The target was a STAS domain-containing protein from Sphingomonadales.

Target sequence: MPTITLPPRCDRAAAEALLPEMVAGLGSGALHINARDCTQIGQAMLQLLVSARRTGDGAVIDPSDHLLETARQLGLEAELFDGVAA

Starting antibody Fv, with heavy (H:) and light (L:) chains each numbered sequentially: VH: EVQLVQSGAEVKKPGASVKVSCKASGYTFTRHWMHWVRQAPGQGLEWIGGISPRSGETKYRQKFQGRVTMTADTSTSTVYMELSSLRSEDTAVYYCAREVVLLSDDLFQFAIDVWGQGTLVTVSS VL: DVQVTQSPSSLSASVGDRVTITCRSSQSLDDGQVINSLSWYLHKPGKAPQLLIYEASNRASGVPDRFSGSGSGTDFTLTISSLQPEDFATYYCMQNRYYPYTFGQGTKVEIK

The predicted pose of the binder on its target:
């Protein structure tokens, strides 16, 4: 299971830099995305994470508090994370 | 459309407790942290703490740790702040305020945007 | 805790004046990883505080163009380009990058 670590600042540039690594991990089982260090996230990276969840074997995302709170406010918790109450 | 409506003014004696309510409407209550900020007479604004209504997680400024309790009731979309062992220096207007995420350029940023009307708590002997 | 210090504590101005208020953070609010979690508020007695600027420079919805924010790292500025009668109030900066959230001491803008 390939592991991808998100940087603290997950802006558009970070999403663009990460995309090739995510594509390279497709088909090797679910991606493991370590977002525990993410202190700031943008629209591009969120879209990339949603796409990773929906594509191939999916993804398991380990969030930071910042990512969790951002996802909550945007209504994306269930989309991004397993085990979130329905 | 978004509103935070607080309970009415309180007068308390030193050593008592006060519980201030903040009823939210016009948004999804569980998605947003709620913060409490106070202003004593002649003083500036002071952050007390905040609560996540979804999880019940709280953050308190250390000077209030042990004296403040924040709770949320999701069935009534209401946050409560209880301050115990009141002193005269706790006389202040207490505000609840909503945290929101706003898109700024490429990044989501948190801000406190909507405030309640304030609740005057007077502690006098 | 991150201290946030405003200057001046008060000022007297006339309608039409350009007003500048500064805010200094004891710790950088921008380290290349997190950008400038610094907000500005307007507060009048008997009213709720009103958000003017978030993220150092973004004007909140409905806030007039005469309000602008600038700065990064530790030094931030609120500018009112042409003071109006309704702008006589106390202004606060606030940082929300680190818990506990902290406000500046306030700047009271009064009629000259």

All structures and binding effects were predicted by a computational model rather than measured.

## Step 1: H:L107K

In CDR-H3, H:Leu107 lay against the target's Asp11, Gln40 and Ile41. Per the model, mutation to lysine probably impaired recognition of the target severely. No reliable binding pose emerged, suggesting that the nearby aspartate could not compensate for placing a charge at a packed site.

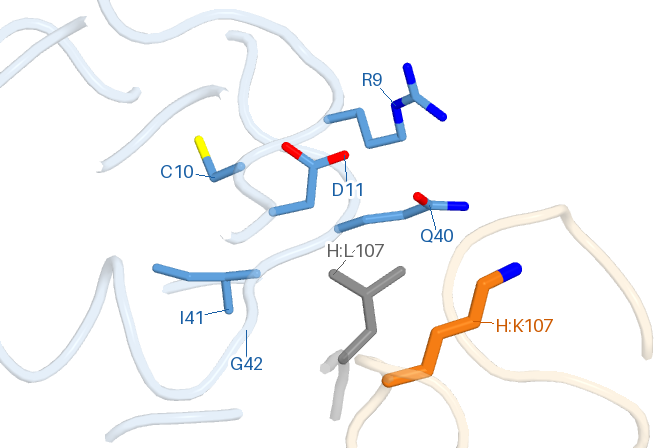
H:L107K near target Asp11, Gln40 and Ile41, with the old side chain gray, the new one orange and target residues blue. In every panel, a dashed line is a polar contact in that particular model; the text follows the consensus of the predictions, so the two can differ.

## Step 2: H:L107F

Phenylalanine replaced the same leucine beside target Asp11, Gln40 and Ile41. The model indicated that this mutation probably lowered affinity. The complex was again uncertain. Since both residues are hydrophobic, shape seemed to matter too: a flat, rigid ring may fit poorly in the space of a branched chain.

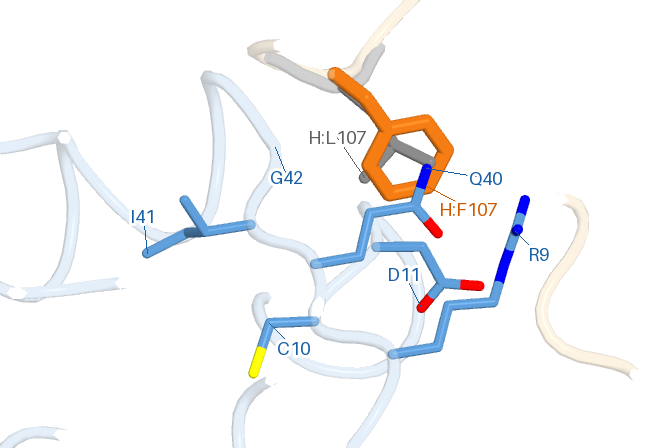
H:L107F with target Asp11, Gln40 and Ile41.

## Step 3: H:V100Y

H:Val100, a CDR-H3 residue that only grazed target Gln73, became tyrosine. For this variant, predicted affinity fell relative to the working design, which was still the starting antibody. The model could not settle on a pose, so the cause was unclear, although the large ring may have crowded the loop.

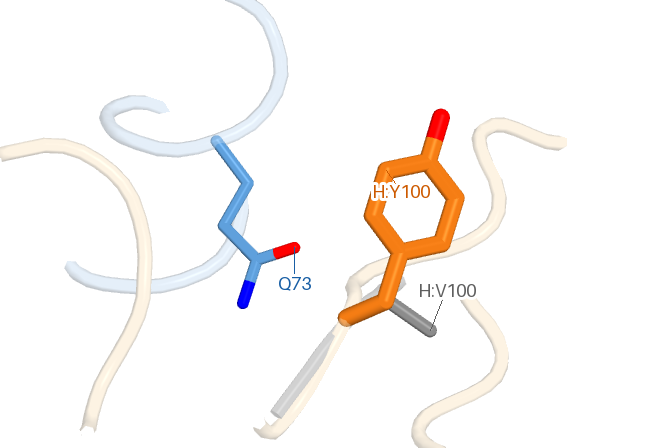
H:V100Y overlaid on the earlier design's pose, with target Gln73.

## Step 4: H:L107E

This mutation put glutamate where H:Leu107 met target Asp11, Gln40 and Ile41. The resulting variant was predicted to bind far more weakly. It yielded no dependable pose. Stripping water from a carboxylate is costly, and repulsion from target Asp11 may have added to the penalty.

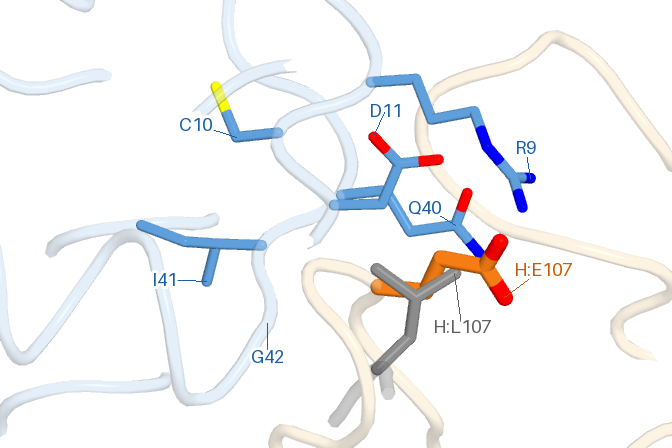
H:L107E overlaid on the earlier design's pose, with target Asp11, Gln40 and Ile41.

## Step 5: L:I35F

In CDR-L1, L:Ile35 rested against target Arg9. Per the model, mutation to phenylalanine probably enhanced recognition, and it entered the working design.

The ring contacted target Gln40 instead. L:Val34 gained a backbone hydrogen bond to that glutamine and H:Arg31 reached target Gly75, while L:Gln33 lost contact with target Pro8. The broader aromatic surface plausibly covered this target loop better.

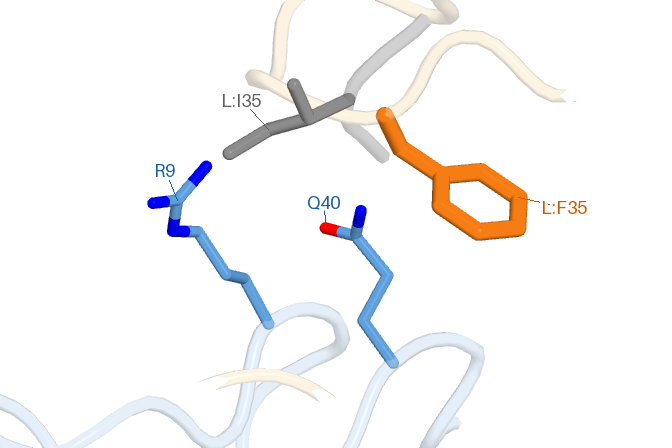
L:I35F with target Arg9 and Gln40.

## Step 6: H:S52D

H:Ser52 in CDR-H2, which scarcely reached target Arg72, was mutated to aspartate. According to the model, this probably boosted affinity, and the mutation was kept.

H:Asp52 formed a salt bridge with the arginine, which also gained a hydrogen bond to the backbone of H:Thr30. L:Gln33 recovered its contact with target Pro8, and L:Val34 lost its bond to target Gln40. The likely benefit was a complementary charge that held the flexible arginine in place.

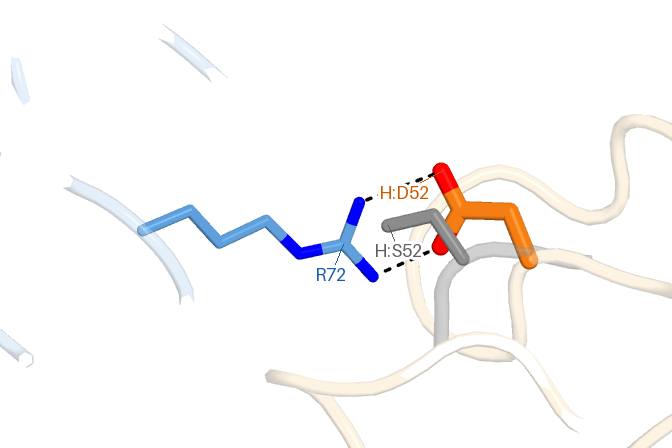
H:S52D with target Arg72.

## Step 7: H:V101I

Isoleucine replaced H:Val101, a CDR-H3 residue that touched target Gln73 and Leu74 and made a backbone hydrogen bond to the former. For this variant, computed affinity dropped below that of the working design.

Isoleucine preserved those interactions and added target Thr70, but H:Arg31 lost its packing against target Arg72. The extra carbon may have displaced neighbors along a helix that was already closely fitted.

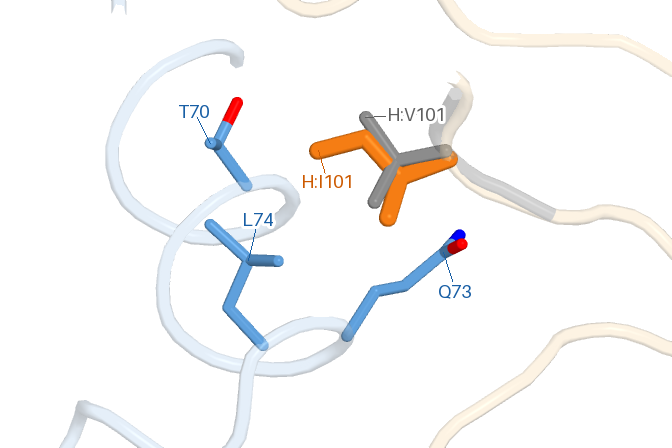
H:V101I with target Thr70, Gln73 and Leu74.

## Step 8: H:R31K

H:Arg31 in CDR-H1 lay against target Arg72 and Gly75. With lysine in its place, the antibody was expected to bind less well. Lysine touched target Arg72 and Gln73 but not Gly75, and L:Phe35 lost contact with target Gln40. Because charge was conserved, arginine's reach or flat guanidinium group probably made the difference.

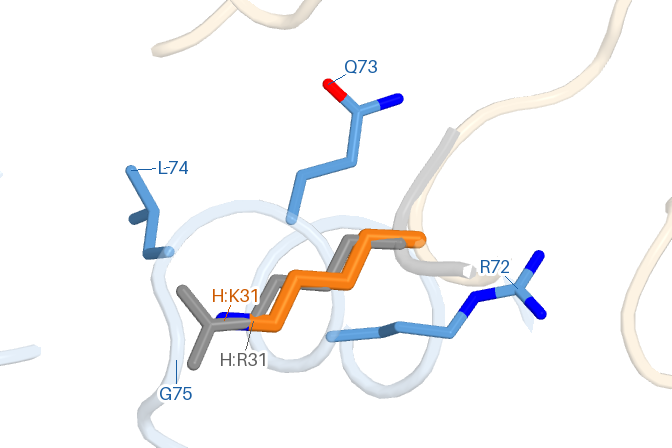
H:R31K with target Arg72, Gln73, Leu74 and Gly75.

## Step 9: H:R54A

H:Arg54 in CDR-H2 formed a salt bridge with target Glu77 but also pressed against the like-charged target Arg72. Per the model, truncation to alanine probably left recognition about intact, and the working design retained arginine.

Alanine made no persistent target contact. Elsewhere, H:Asp106 gained hydrogen bonds to the backbone of target Gln43 and Ala44, whereas the losses included the bond from H:Thr30 to target Arg72. Removing an attraction and a repulsion together may have produced little net change.

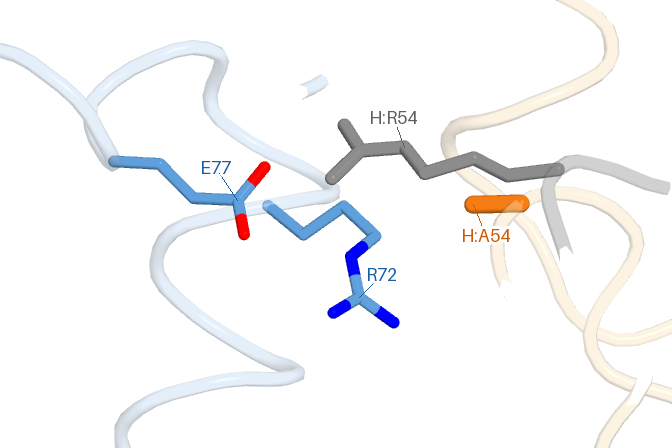
H:R54A with target Arg72 and Glu77.

## Step 10: H:T28D

H:Thr28 in CDR-H1 had no lasting contact with the target. The model suggested that mutation to aspartate probably did not alter affinity, and it was not adopted. Aspartate likewise found no partner, presumably lying too far from the target for its charge to matter.

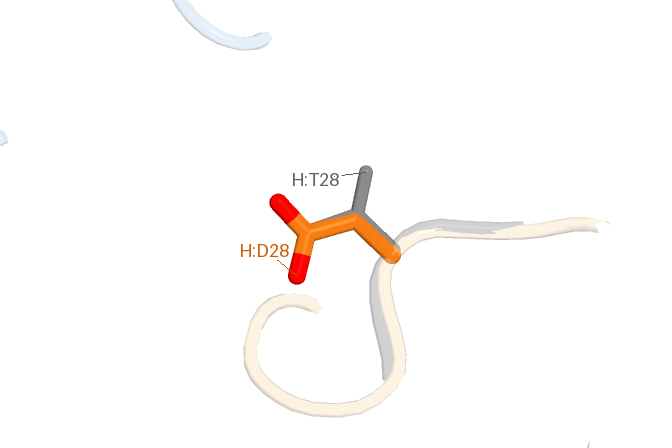
H:T28D, with no target residue close enough to be drawn.

## Step 11: H:V100N

H:Val100, still at the fringe of target Gln73, was mutated to asparagine. For this variant, predicted affinity rose relative to the working design, and the mutation was carried forward.

Asparagine itself hardly touched the glutamine, but neighboring H:Glu99 gained a hydrogen bond to it, while L:Gln33 lost contact with target Pro8. The benefit was probably indirect, with a small polar residue helping to position CDR-H3.

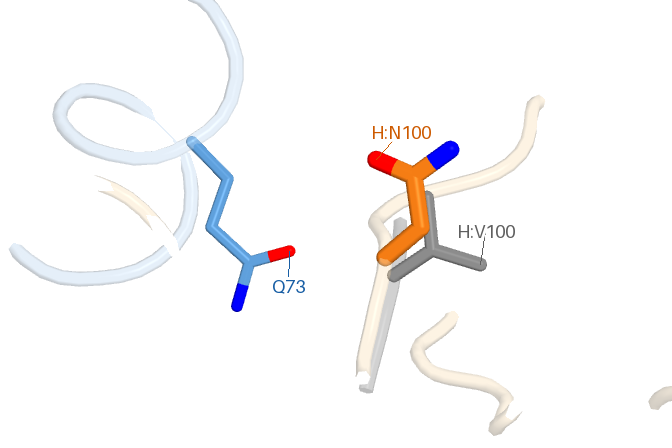
H:V100N with target Gln73.

## Step 12: H:Q109F

In the working design, H:Gln109 of CDR-H3 made only glancing contact with target Gln40. The phenylalanine variant was predicted to bind more tightly and became the working design.

The ring's own contact remained marginal. However, H:Asp106 now met target Gly42 and hydrogen-bonded to the backbone of target Gln43 and Ala44. Phenylalanine may have steadied the loop, presenting the aspartate to the start of a helix, where free backbone NH groups suit a carboxylate.

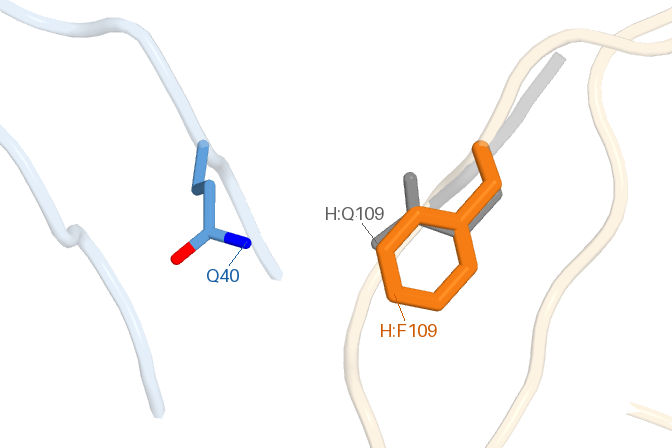
H:Q109F with target Gln40.

## Step 13: H:N100P

Proline replaced H:Asn100, which only brushed target Gln73. Per the model, this probably impaired recognition greatly. No trustworthy pose was obtained. Proline restricts backbone rotation and lacks an amide hydrogen, so it may have distorted CDR-H3.

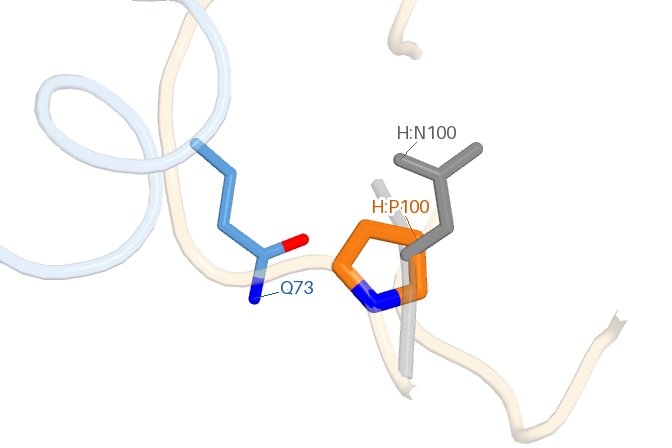
H:N100P overlaid on the earlier design's pose, with target Gln73.

## Step 14: H:L107H

H:Leu107, now seated against target Asp11 and Gln40, became histidine. According to the model, the mutation probably lowered affinity sharply.

Histidine merely skimmed target Asp11, Gln40, Ile41 and Gly42, although H:Phe108 gained packing against that isoleucine. Together with the lysine, phenylalanine and glutamate variants, this suggested that the site depended on both the shape and the nonpolar character of leucine.

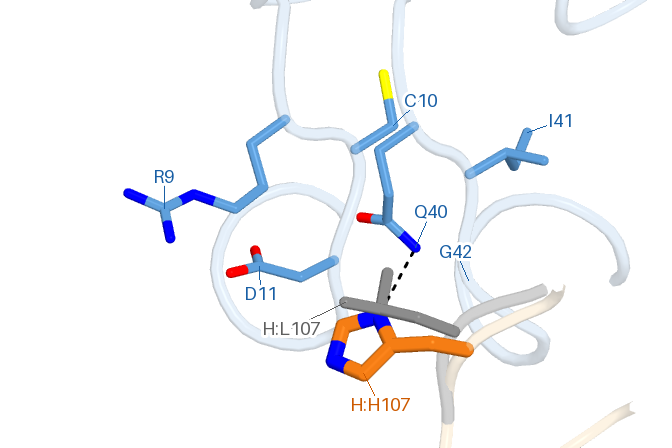
H:L107H with target Asp11, Gln40, Ile41 and Gly42.

## Step 15: H:D52Y

Tyrosine replaced H:Asp52, the salt-bridge partner of target Arg72. For this variant, modelled affinity fell far below that of the working design.

The ring lay against the arginine, but the salt bridge disappeared, as did the arginine's hydrogen bonds to the backbones of H:Thr30 and H:Arg31 and its packing with the latter. Added bulk probably compounded the loss of charge by dislodging the arginine from CDR-H1.

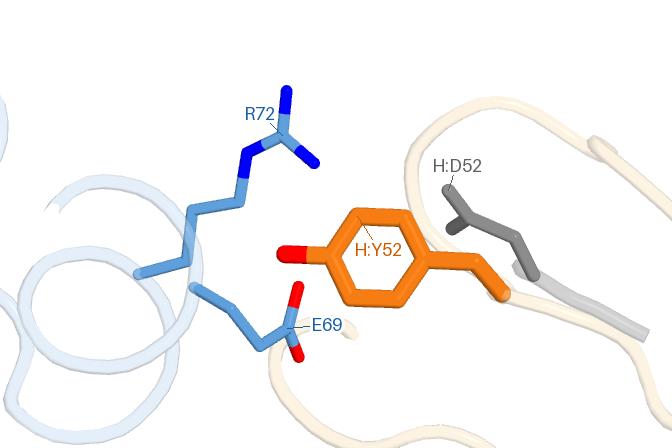
H:D52Y with target Glu69 and Arg72.

## Step 16: H:D52N

H:Asp52, still paired with target Arg72, was mutated to asparagine, which is similar in size but neutral. This variant was expected to bind more weakly. Asparagine made only faint contact with the arginine, and other contacts held, pointing to negative charge as the useful feature of aspartate.

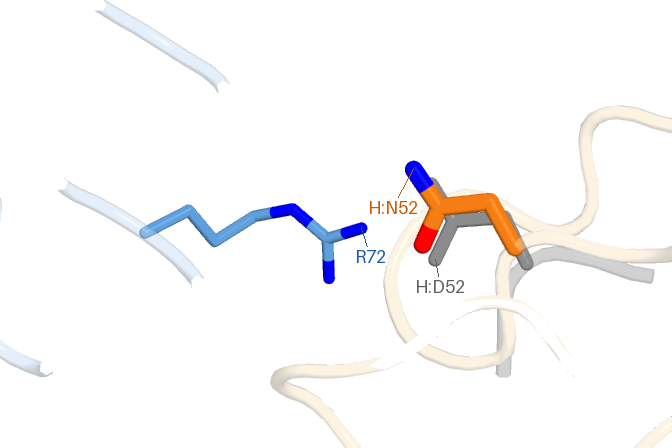
H:D52N with target Arg72.

## Step 17: H:R54G

Glycine replaced H:Arg54, which touched target Arg72 and paired with target Glu77. Per the model, the mutation probably impaired recognition. Glycine had no stable target contact, but neither had the tolerated alanine, so contacts did not explain the difference. Glycine may have made CDR-H2 too flexible.

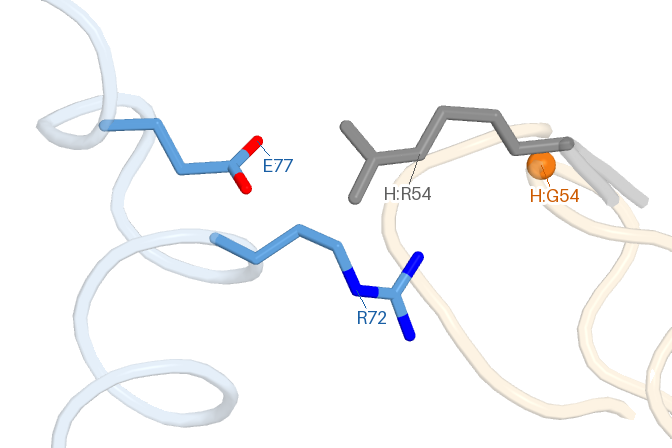
H:R54G with target Arg72 and Glu77.

## The final design

The best design combined L:I35F, H:S52D, H:V100N and H:Q109F. It was predicted to bind far better than the starting antibody, and its interface was modelled with confidence.

Final sequence: VH: EVQLVQSGAEVKKPGASVKVSCKASGYTFTRHWMHWVRQAPGQGLEWIGGIDPRSGETKYRQKFQGRVTMTADTSTSTVYMELSSLRSEDTAVYYCARENVLLSDDLFFFAIDVWGQGTLVTVSS VL: DVQVTQSPSSLSASVGDRVTITCRSSQSLDDGQVFNSLSWYLHKPGKAPQLLIYEASNRASGVPDRFSGSGSGTDFTLTISSLQPEDFATYYCMQNRYYPYTFGQGTKVEIK

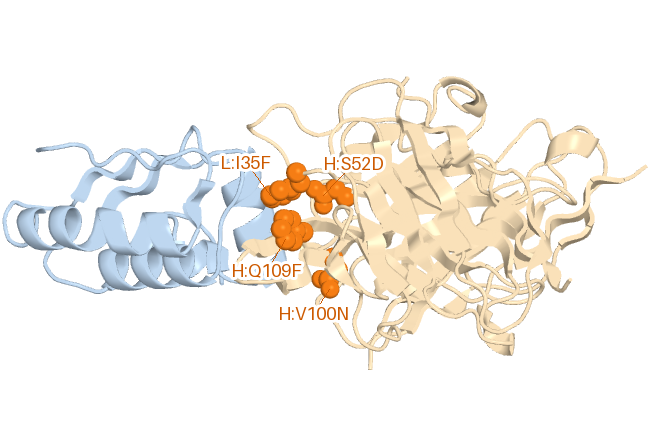
The final complex, with the target pale blue, the antibody pale orange and side chains that differ from the start as orange spheres.

The predictions favored a nonpolar CDR-H3 core, with H:Leu107 against target Asp11 and Gln40 and the compact H:Val101 against target Gln73 and Leu74. Beside them, H:Phe108 contacted target Leu46, Thr70 and Leu74, H:Phe110 lay along the helix from target His66 to Gln73, and H:Asp106 engaged target Arg12 and nearby backbone, although these three positions were never varied.

Around this core, the model preferred a short acidic residue, H:Asp52, opposite target Arg72, the longer H:Arg31 over lysine, and the aromatic L:Phe35 beside target Gln40. It also favored the small, polar H:Asn100 and the aromatic H:Phe109, apparently for their effects on the loop. The changes predicted to be best avoided were charges or rings in place of H:Leu107, extra bulk at H:Val101, loss of charge at H:Asp52, tyrosine or proline at H:Asn100, and glycine at H:Arg54.